Fitting a minibinder to a bacterial RNA pyrophosphohydrolase

A tyrosine on a surface loop marked the binding site on the target, an RNA pyrophosphohydrolase from Bacillaceae. Beside it lay an isoleucine, and nearby ran a helix bearing acidic side chains. Every structure and binding outcome described here was computed rather than measured.

Target sequence: MRRRSAAVIIENRKVALIKRTREQRRYYVFPGGGIEDGENPEQAAVREVYEELGVHVRIIKLFDTINFDGKQYYFAAEIISGEFATGLGEEYTNSSRNRGTYQPVWIGLDELIYLDVRPGEIVEKLIDKQS

Starting binder, 94 residues: QSKKQKLIRLLRRFYNYFNSFDGDEEKEEAFKEKAKELRDLVFGPDSDGKGKVSKKQIDKIKKVAEEMMEIFGLNDEEDEEIIDEFLEELEEAQ

The two are predicted to dock like this:
Amino acid sequence: MRRRSAAVIIENRKVALIKRTREQRRYYVFPGGGIEDGENPEQAAVREVYEELGVHVRIIKLFDTINFDGKQYYFAAEIISGEFATGLGEEYTNSSRNRGTYQPVWIGLDELIYLDVRPGEIVEKLIDKQS
Amino acid sequence: QSKKQKLIRLLRRFYNYFNSFDGDEEKEEAFKEKAKELRDLVFGPDSDGKGKVSKKQIDKIKKVAEEMMEIFGLNDEEDEEIIDEFLEELEEAQ
């Protein structure tokens, strides 16, 4: 089982997500990835956010965990430096055939309910908190 | 599970039905407009203050759901069943 960490980053009523596009299907995931040897879950979230979004974050708290083919941690985090969607061309564009399969985006919290955002357990909690 | 949480899940399941159908920019824009209308009918000020949706509101909700199906040309028995299940669950959540 592989453990994963991800970040929930909210600014100006928008959440930072990664838009994935694969042959007519579009969905959104939280920035994150596998926890490497020698990392704790928080360190993995910080590293993955930098790799995927180009920003440095500070972990505020554990937002939630889910157990789906291994434990997945979701941390509330805030950006402390860097510029969104910069400096990560290689991993960000590893589908370099210009298919647009990996794109950092800011999505309005009020839009989440009608977008395919994964995993559902995390996004439903965000929607519920919005009143 | 609160009523709000049940309604969020119900709406997401209904909207997710449409994610399997490819659409151009015009269809996506029409979908978002109708999805917002549907959400407002389910949650908004037209729901009574006790968290119940009236029979008149159910009729409006059904019309909007049918219009969303029409955006993608969806009129099969399966499509009608999706609307019926949505409405049934909505009524049960009242």

The binder's first helix lay against target E124, I127 and D128 and reached the loop carrying I113 and Y114. Its second helix also met that loop, along with target D110 and R26. Each candidate carried several substitutions in the working design, the best binder so far.

1. The first candidate combined I8R and Y15W in helix 1 with R39K in helix 2. I8 had rested against target E124, I127 and D128, Y15 had covered target I113 and Y114, and R39 had hydrogen-bonded to the target backbone at D110. Predicted binding strength was far lower than for the starting design, which was kept. No reliable pose emerged. A charge beside target I127 or an oversized ring on the loop could have been responsible.

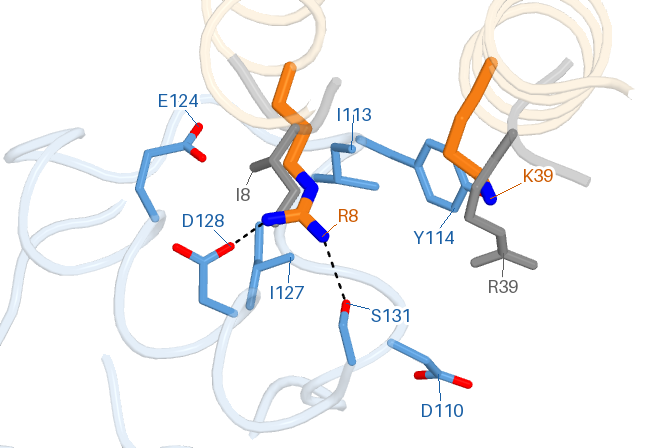
Substitutions I8R and R39K, with old side chains gray, new ones orange, and target residues including D110, E124 and I127 blue. In every panel, a dashed line is a polar contact in that particular model; the text counts only contacts that most of the models share.

2. K4Q, Q5Y and Y15M all fell in helix 1. K4 had bonded to the backbone of target D128 and touched S131, Q5 had hydrogen-bonded to target D128, and Y15 had lain across target I113 and Y114. Compared with the working design, these produced about equivalent predicted binding and were not adopted. Q4 kept the backbone bond and added hydrogen bonds to target D128 and S131, while Y5 lay along target E124, K125 and D128. M15 held target Y114 but lost I113, so gains and losses may have cancelled.

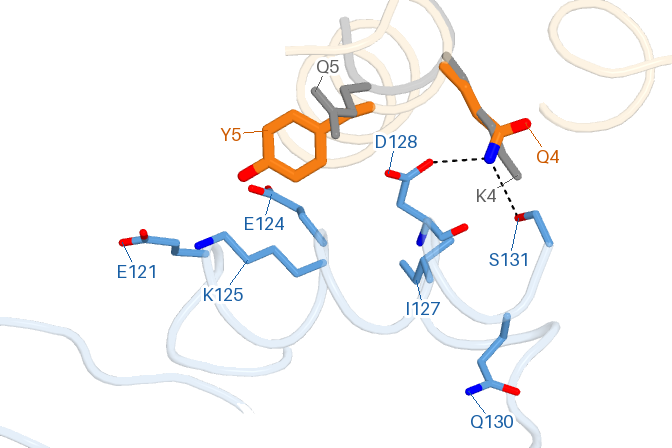
K4Q and Q5Y beside target E124, K125, D128 and S131.

3. Next came L11Y, R12E and N19V, also in helix 1. L11 had touched target I113, and N19 had grazed target D116. R12 had contacted target I113, bonded to the V117 backbone and formed a salt bridge with E124. Relative to the working design, the set greatly weakened the predicted association and was dropped. The binder could not be placed with confidence, plausibly in part because glutamate at position 12 would repel target E124.

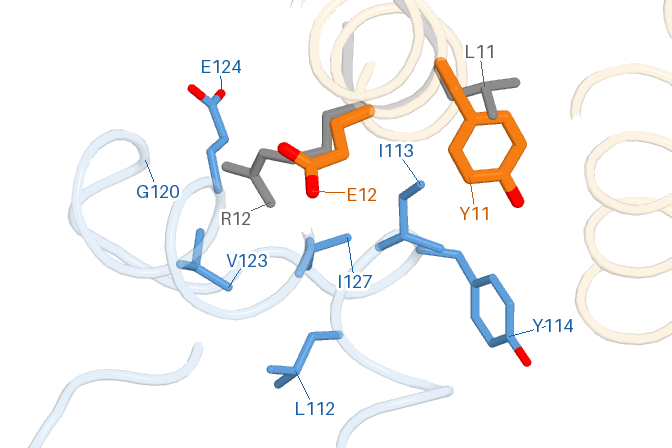
R12E and L11Y, laid onto the earlier design's pose, near target I113, V123 and E124.

4. K4N was joined by E28Q and R39Y in helix 2. K4 and R39 had bonded to the target backbone at D128 and D110, respectively, and E28 had formed a salt bridge with target R26. In short, binding was predicted to be worse, and the working design stood. N4 and Q28 only skimmed their former partners, while Y39 leaned on target I113. Binder K32 gained a salt bridge with target E111, apparently too little to repay the lost polar bonds.

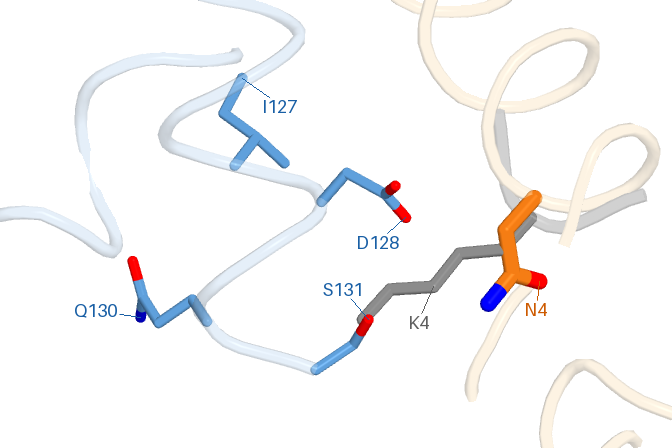
K4N near target D128, Q130 and S131.

5. I8V, E28S and R39L altered the isoleucine against target I127, the glutamate paired with target R26 and the arginine bonded to target D110. Modelling suggested much looser binding than for the working design, and the candidate was discarded. It had no dependable pose to inspect. In principle, valine would fill less space, serine could not form a salt bridge, and leucine's side chain could not donate a hydrogen bond.

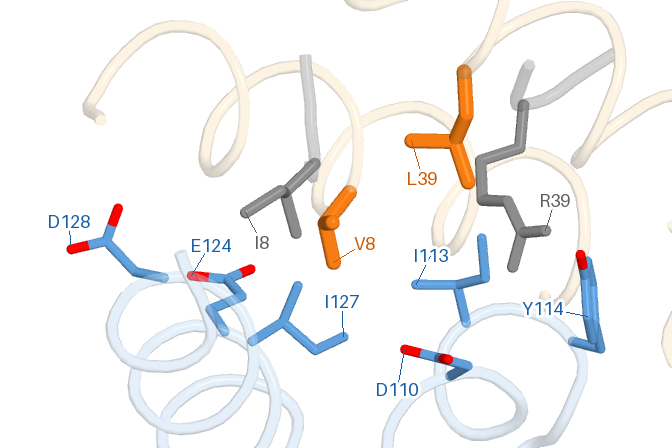
I8V and R39L with target D110, I113, E124 and I127.

6. This candidate carried L11R, E28V and F31G. L11 had sat against target I113, E28 had paired with target R26, and F31 in helix 2 had brushed target Y114. Computed binding strength seemed far lower than for the working design, which remained. The docking was uncertain. Arginine may have suited the nonpolar target I113 poorly, and glycine may have destabilized helix 2.

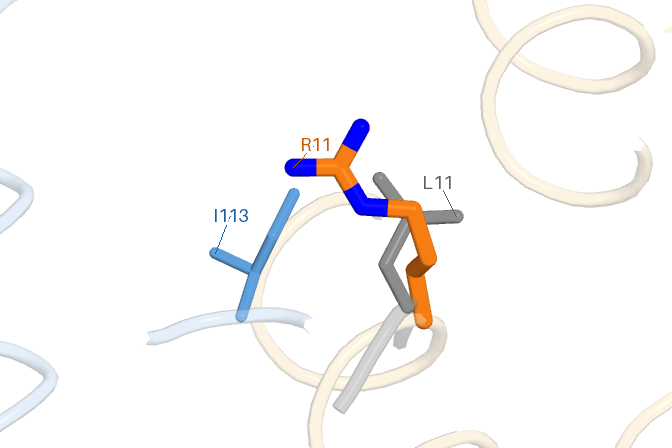
L11R beside target I113.

7. N19Q and E28K flanked D22I, in the loop after helix 1. N19 and D22 had made only glancing contact with target D116 and Q24, respectively, whereas E28 had its salt bridge to target R26. Compared with the working design, the substitutions produced looser predicted binding and were set aside. Q19 bonded to the backbone of target Y114 and I22 grazed target R26, but K28 found no steady partner. Reversing the charge opposite an arginine probably outweighed the new bond.

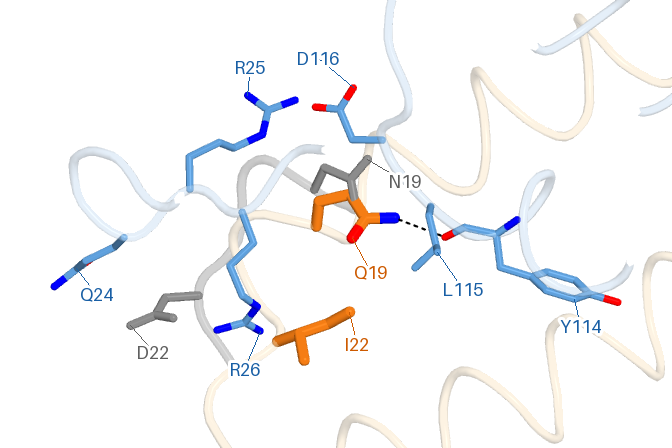
N19Q and D22I with target Q24, R26, Y114 and D116.

8. D22N accompanied R39L and F43I in helix 2. D22 and F43 had lightly touched target Q24 and I113, respectively, and R39 had bonded to the target D110 backbone. Relative to the working design, the modelled association was greatly weakened, so nothing was kept. No trustworthy arrangement was found. Loss of the arginine's bond was one possible cause, and disturbed packing around binder position 43 another.

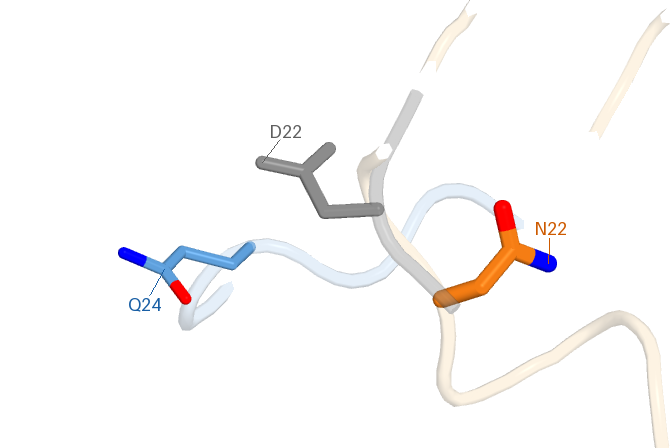
D22N beside target Q24.

9. Y15R, N19S and F31Y all faced the target loop, where Y15 had covered target I113 and Y114, N19 had skimmed target D116, and F31 had just reached target Y114. The prediction, in brief, was much worse binding, and the candidate was rejected. Yet R15 bonded to the target L115 backbone and formed a salt bridge with D116, S19 bonded to target R25, and Y31 bonded to the target Y114 backbone. Binder positions 15 and 12 both lost target I113, suggesting that polar gains could not replace that nonpolar contact.

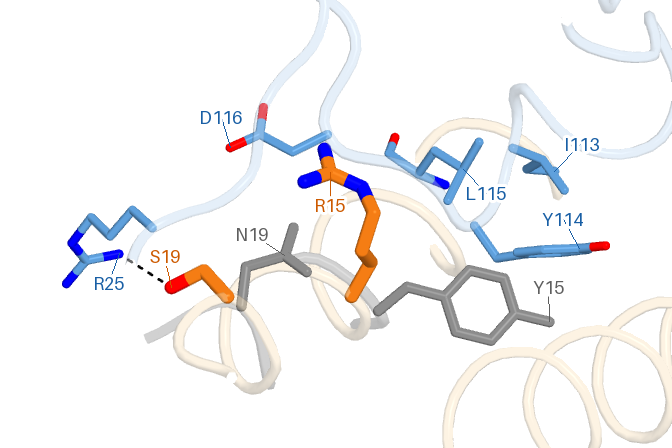
Y15R and N19S near target R25, I113, Y114 and D116.

10. I8S, D22N and R39S replaced residues that had, in turn, nestled against target I127, brushed target Q24 and bonded to target D110. Modelling suggested that they greatly loosened binding, and the working design was unchanged. The binder settled into no convincing position. Serine was probably too small and polar to stand in for isoleucine, and too short to match arginine's reach.

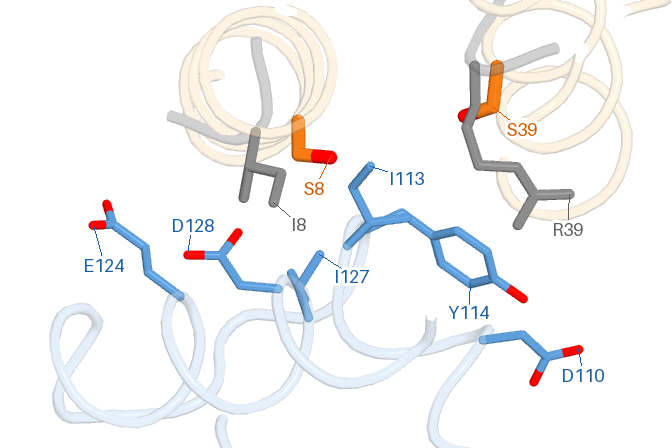
I8S and R39S with target D110, E124, I127 and D128.

11. F31Q, A35G and R39H ran along one face of helix 2. F31 had grazed target Y114, A35 had sat against it, and R39 had bonded to target D110. Predicted binding strength fell far below that of the working design, which was retained. Q31 bonded to the target Y114 backbone, but G35 scarcely reached that residue, and H39 touched target I113 instead of D110. Thinner packing, a more flexible helix and the lost bond may all have contributed.

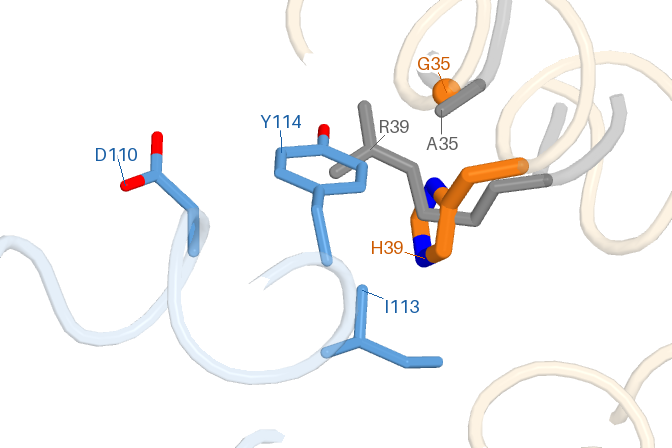
R39H and A35G near target D110, I113 and Y114.

12. R12L came with E28K and F31M. R12 had linked target I113, V117 and E124, E28 had paired with target R26, and F31 had lightly met target Y114. Compared with the working design, the set produced far looser computed binding and was abandoned. The geometry was unresolved, but neither leucine nor lysine could have preserved the salt bridge at its position, a likely cost.

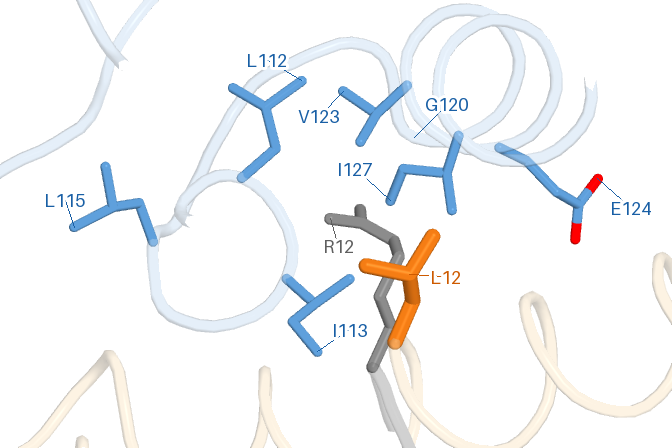
R12L among target I113, V123 and E124.

13. Q5R was combined with N19Q and D22I. Q5 had hydrogen-bonded to target D128, while N19 and D22 had only brushed target D116 and Q24. These substitutions strengthened the predicted association, and the candidate became the working design. R5 formed a salt bridge with target D128 and lay along E124 and K125. Q19 bonded to the target Y114 backbone and rested on D116, while I22 stayed marginal. Binder K32 and K36 also met target Y114. A positive charge plausibly suited the acidic helix, and glutamine offered extra reach. Candidate 7 shared N19Q and D22I, so the difference between the two lay in gaining R5, keeping E28, or both.

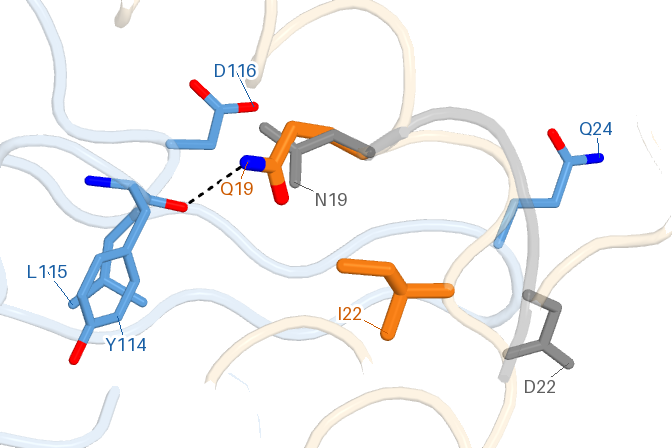
N19Q and D22I with target Q24, Y114 and D116.

14. R12N, K32E and K36M replaced the arginine bonded to target V117 and E124 and the helix 2 lysines resting on target Y114. In short, much worse binding was expected, and candidate 13 remained the working design. No pose was well supported. Asparagine, short and neutral, probably could not do the arginine's work, though the lysine substitutions may also have mattered.

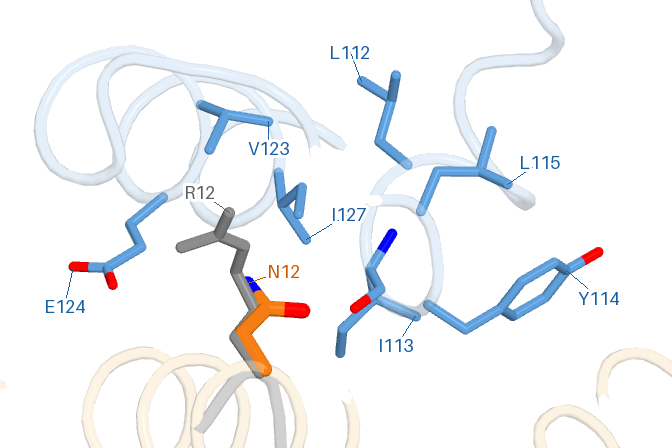
R12N, superimposed on the earlier design's pose, near target I113, V123 and E124.

15. The next set was I8T, Q19L and E28D. I8 had fitted among target I113, E124, I127 and D128, Q19 had bonded to the target Y114 backbone, and E28 had paired with target R26. The modelled complex suggested far looser binding, and the set was not carried forward. T8 kept only target I113 and I127, L19 touched target L115 and D116 without the hydrogen bond, and D28 hardly reached target R26. Side-chain length appeared to matter even where charge was conserved.

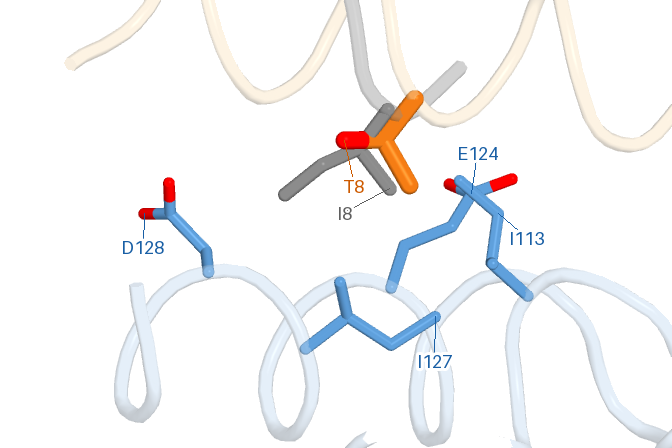
I8T among target I113, E124, I127 and D128.

16. Y15F and S20V in helix 1 were tried with F31Y. Y15 had covered target I113 and Y114, while S20 and F31 had skimmed target R25 and Y114, respectively. Predicted binding strength was higher than for candidate 13, making this the working design. F15 preserved the packing, V20 had no steady target contact, and Y31 both lay against target Y114 and bonded to its backbone. That bond had also appeared in candidate 9, so any benefit from it may have depended on keeping target I113 covered.

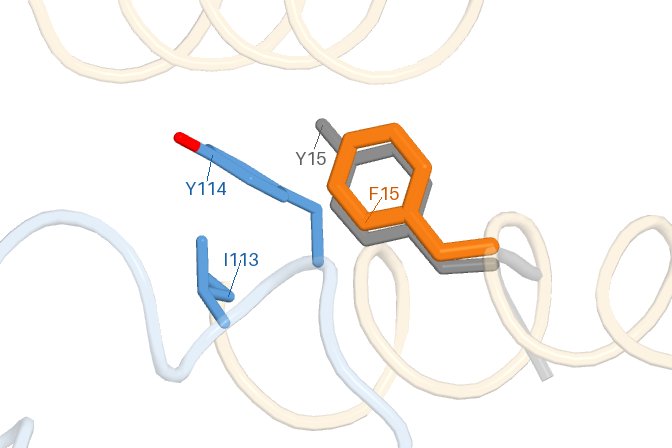
Y15F beside target I113 and Y114.

17. I8N, I22A and E28R followed. I8 had lain between target I113 and the acidic helix, the I22 backbone had come to hydrogen-bond with target R26, and E28 had paired with that same arginine. The substitutions produced much looser predicted binding than candidate 16, which was kept. The binder's placement was doubtful. A polar amide in a nonpolar contact and repulsion from target R26 were both plausible causes.

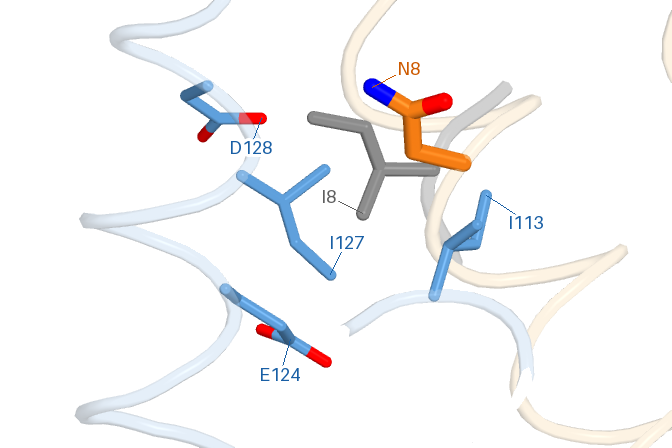
I8N near target I113, E124, I127 and D128.

18. R12Y, E28T and R39E each replaced a charged residue. R12 had engaged target I113, V117, V123 and E124, E28 had held target R26, and R39 had met target D110 and I113. Relative to the working design, they greatly weakened the computed association and were discarded. No credible complex resulted. Tyrosine and threonine could not supply the salt bridges, and E39 may have been repelled by target D110.

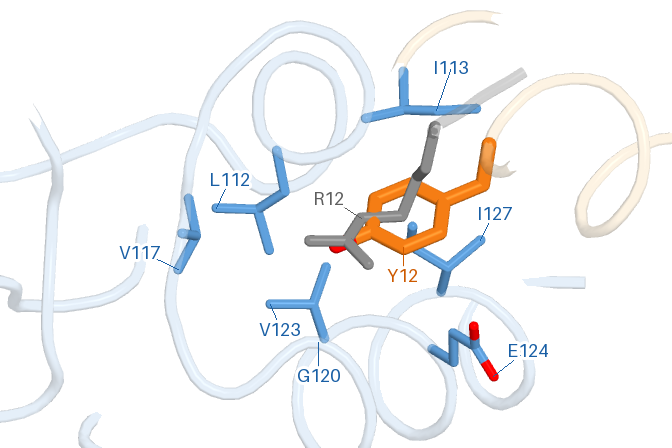
R12Y among target I113, V117, V123 and E124.

Candidate 16 was the best design overall, with a confidently modelled interface and better predicted binding than the start. It carried Q5R, Y15F, N19Q, S20V, D22I and F31Y.

Final sequence: QSKKRKLIRLLRRFFNYFQVFIGDEEKEEAYKEKAKELRDLVFGPDSDGKGKVSKKQIDKIKKVAEEMMEIFGLNDEEDEEIIDEFLEELEEAQ

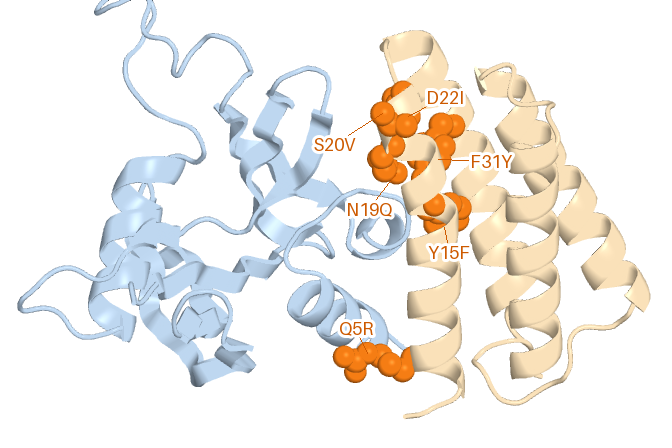
The whole final complex, with the target pale blue, the binder pale orange and side chains that differ from the start as orange spheres.

Because no substitution was tested alone, the preferences at each position remained inferences. The predictions favored nonpolar cover for target I113 from binder I8, L11 and F15, with tyrosine or methionine also workable at position 15. They favored arginines facing the target's acidic helix: R5 at target D128, and R12 and the never-varied R9 at target E124. Around this centre, they favored side chains able to donate hydrogen bonds to the target backbone, namely binder R12, Q19, Y31 and R39, together with A35 against target Y114 and a glutamate at binder position 28 to reach target R26.

The predictions disfavored every candidate that replaced binder I8, L11, R12, E28 or R39, even conservatively, and both that put glycine in helix 2. They also argued against placing like charges opposite target E124 or R26, and against trading the packing on target I113 for extra polar bonds.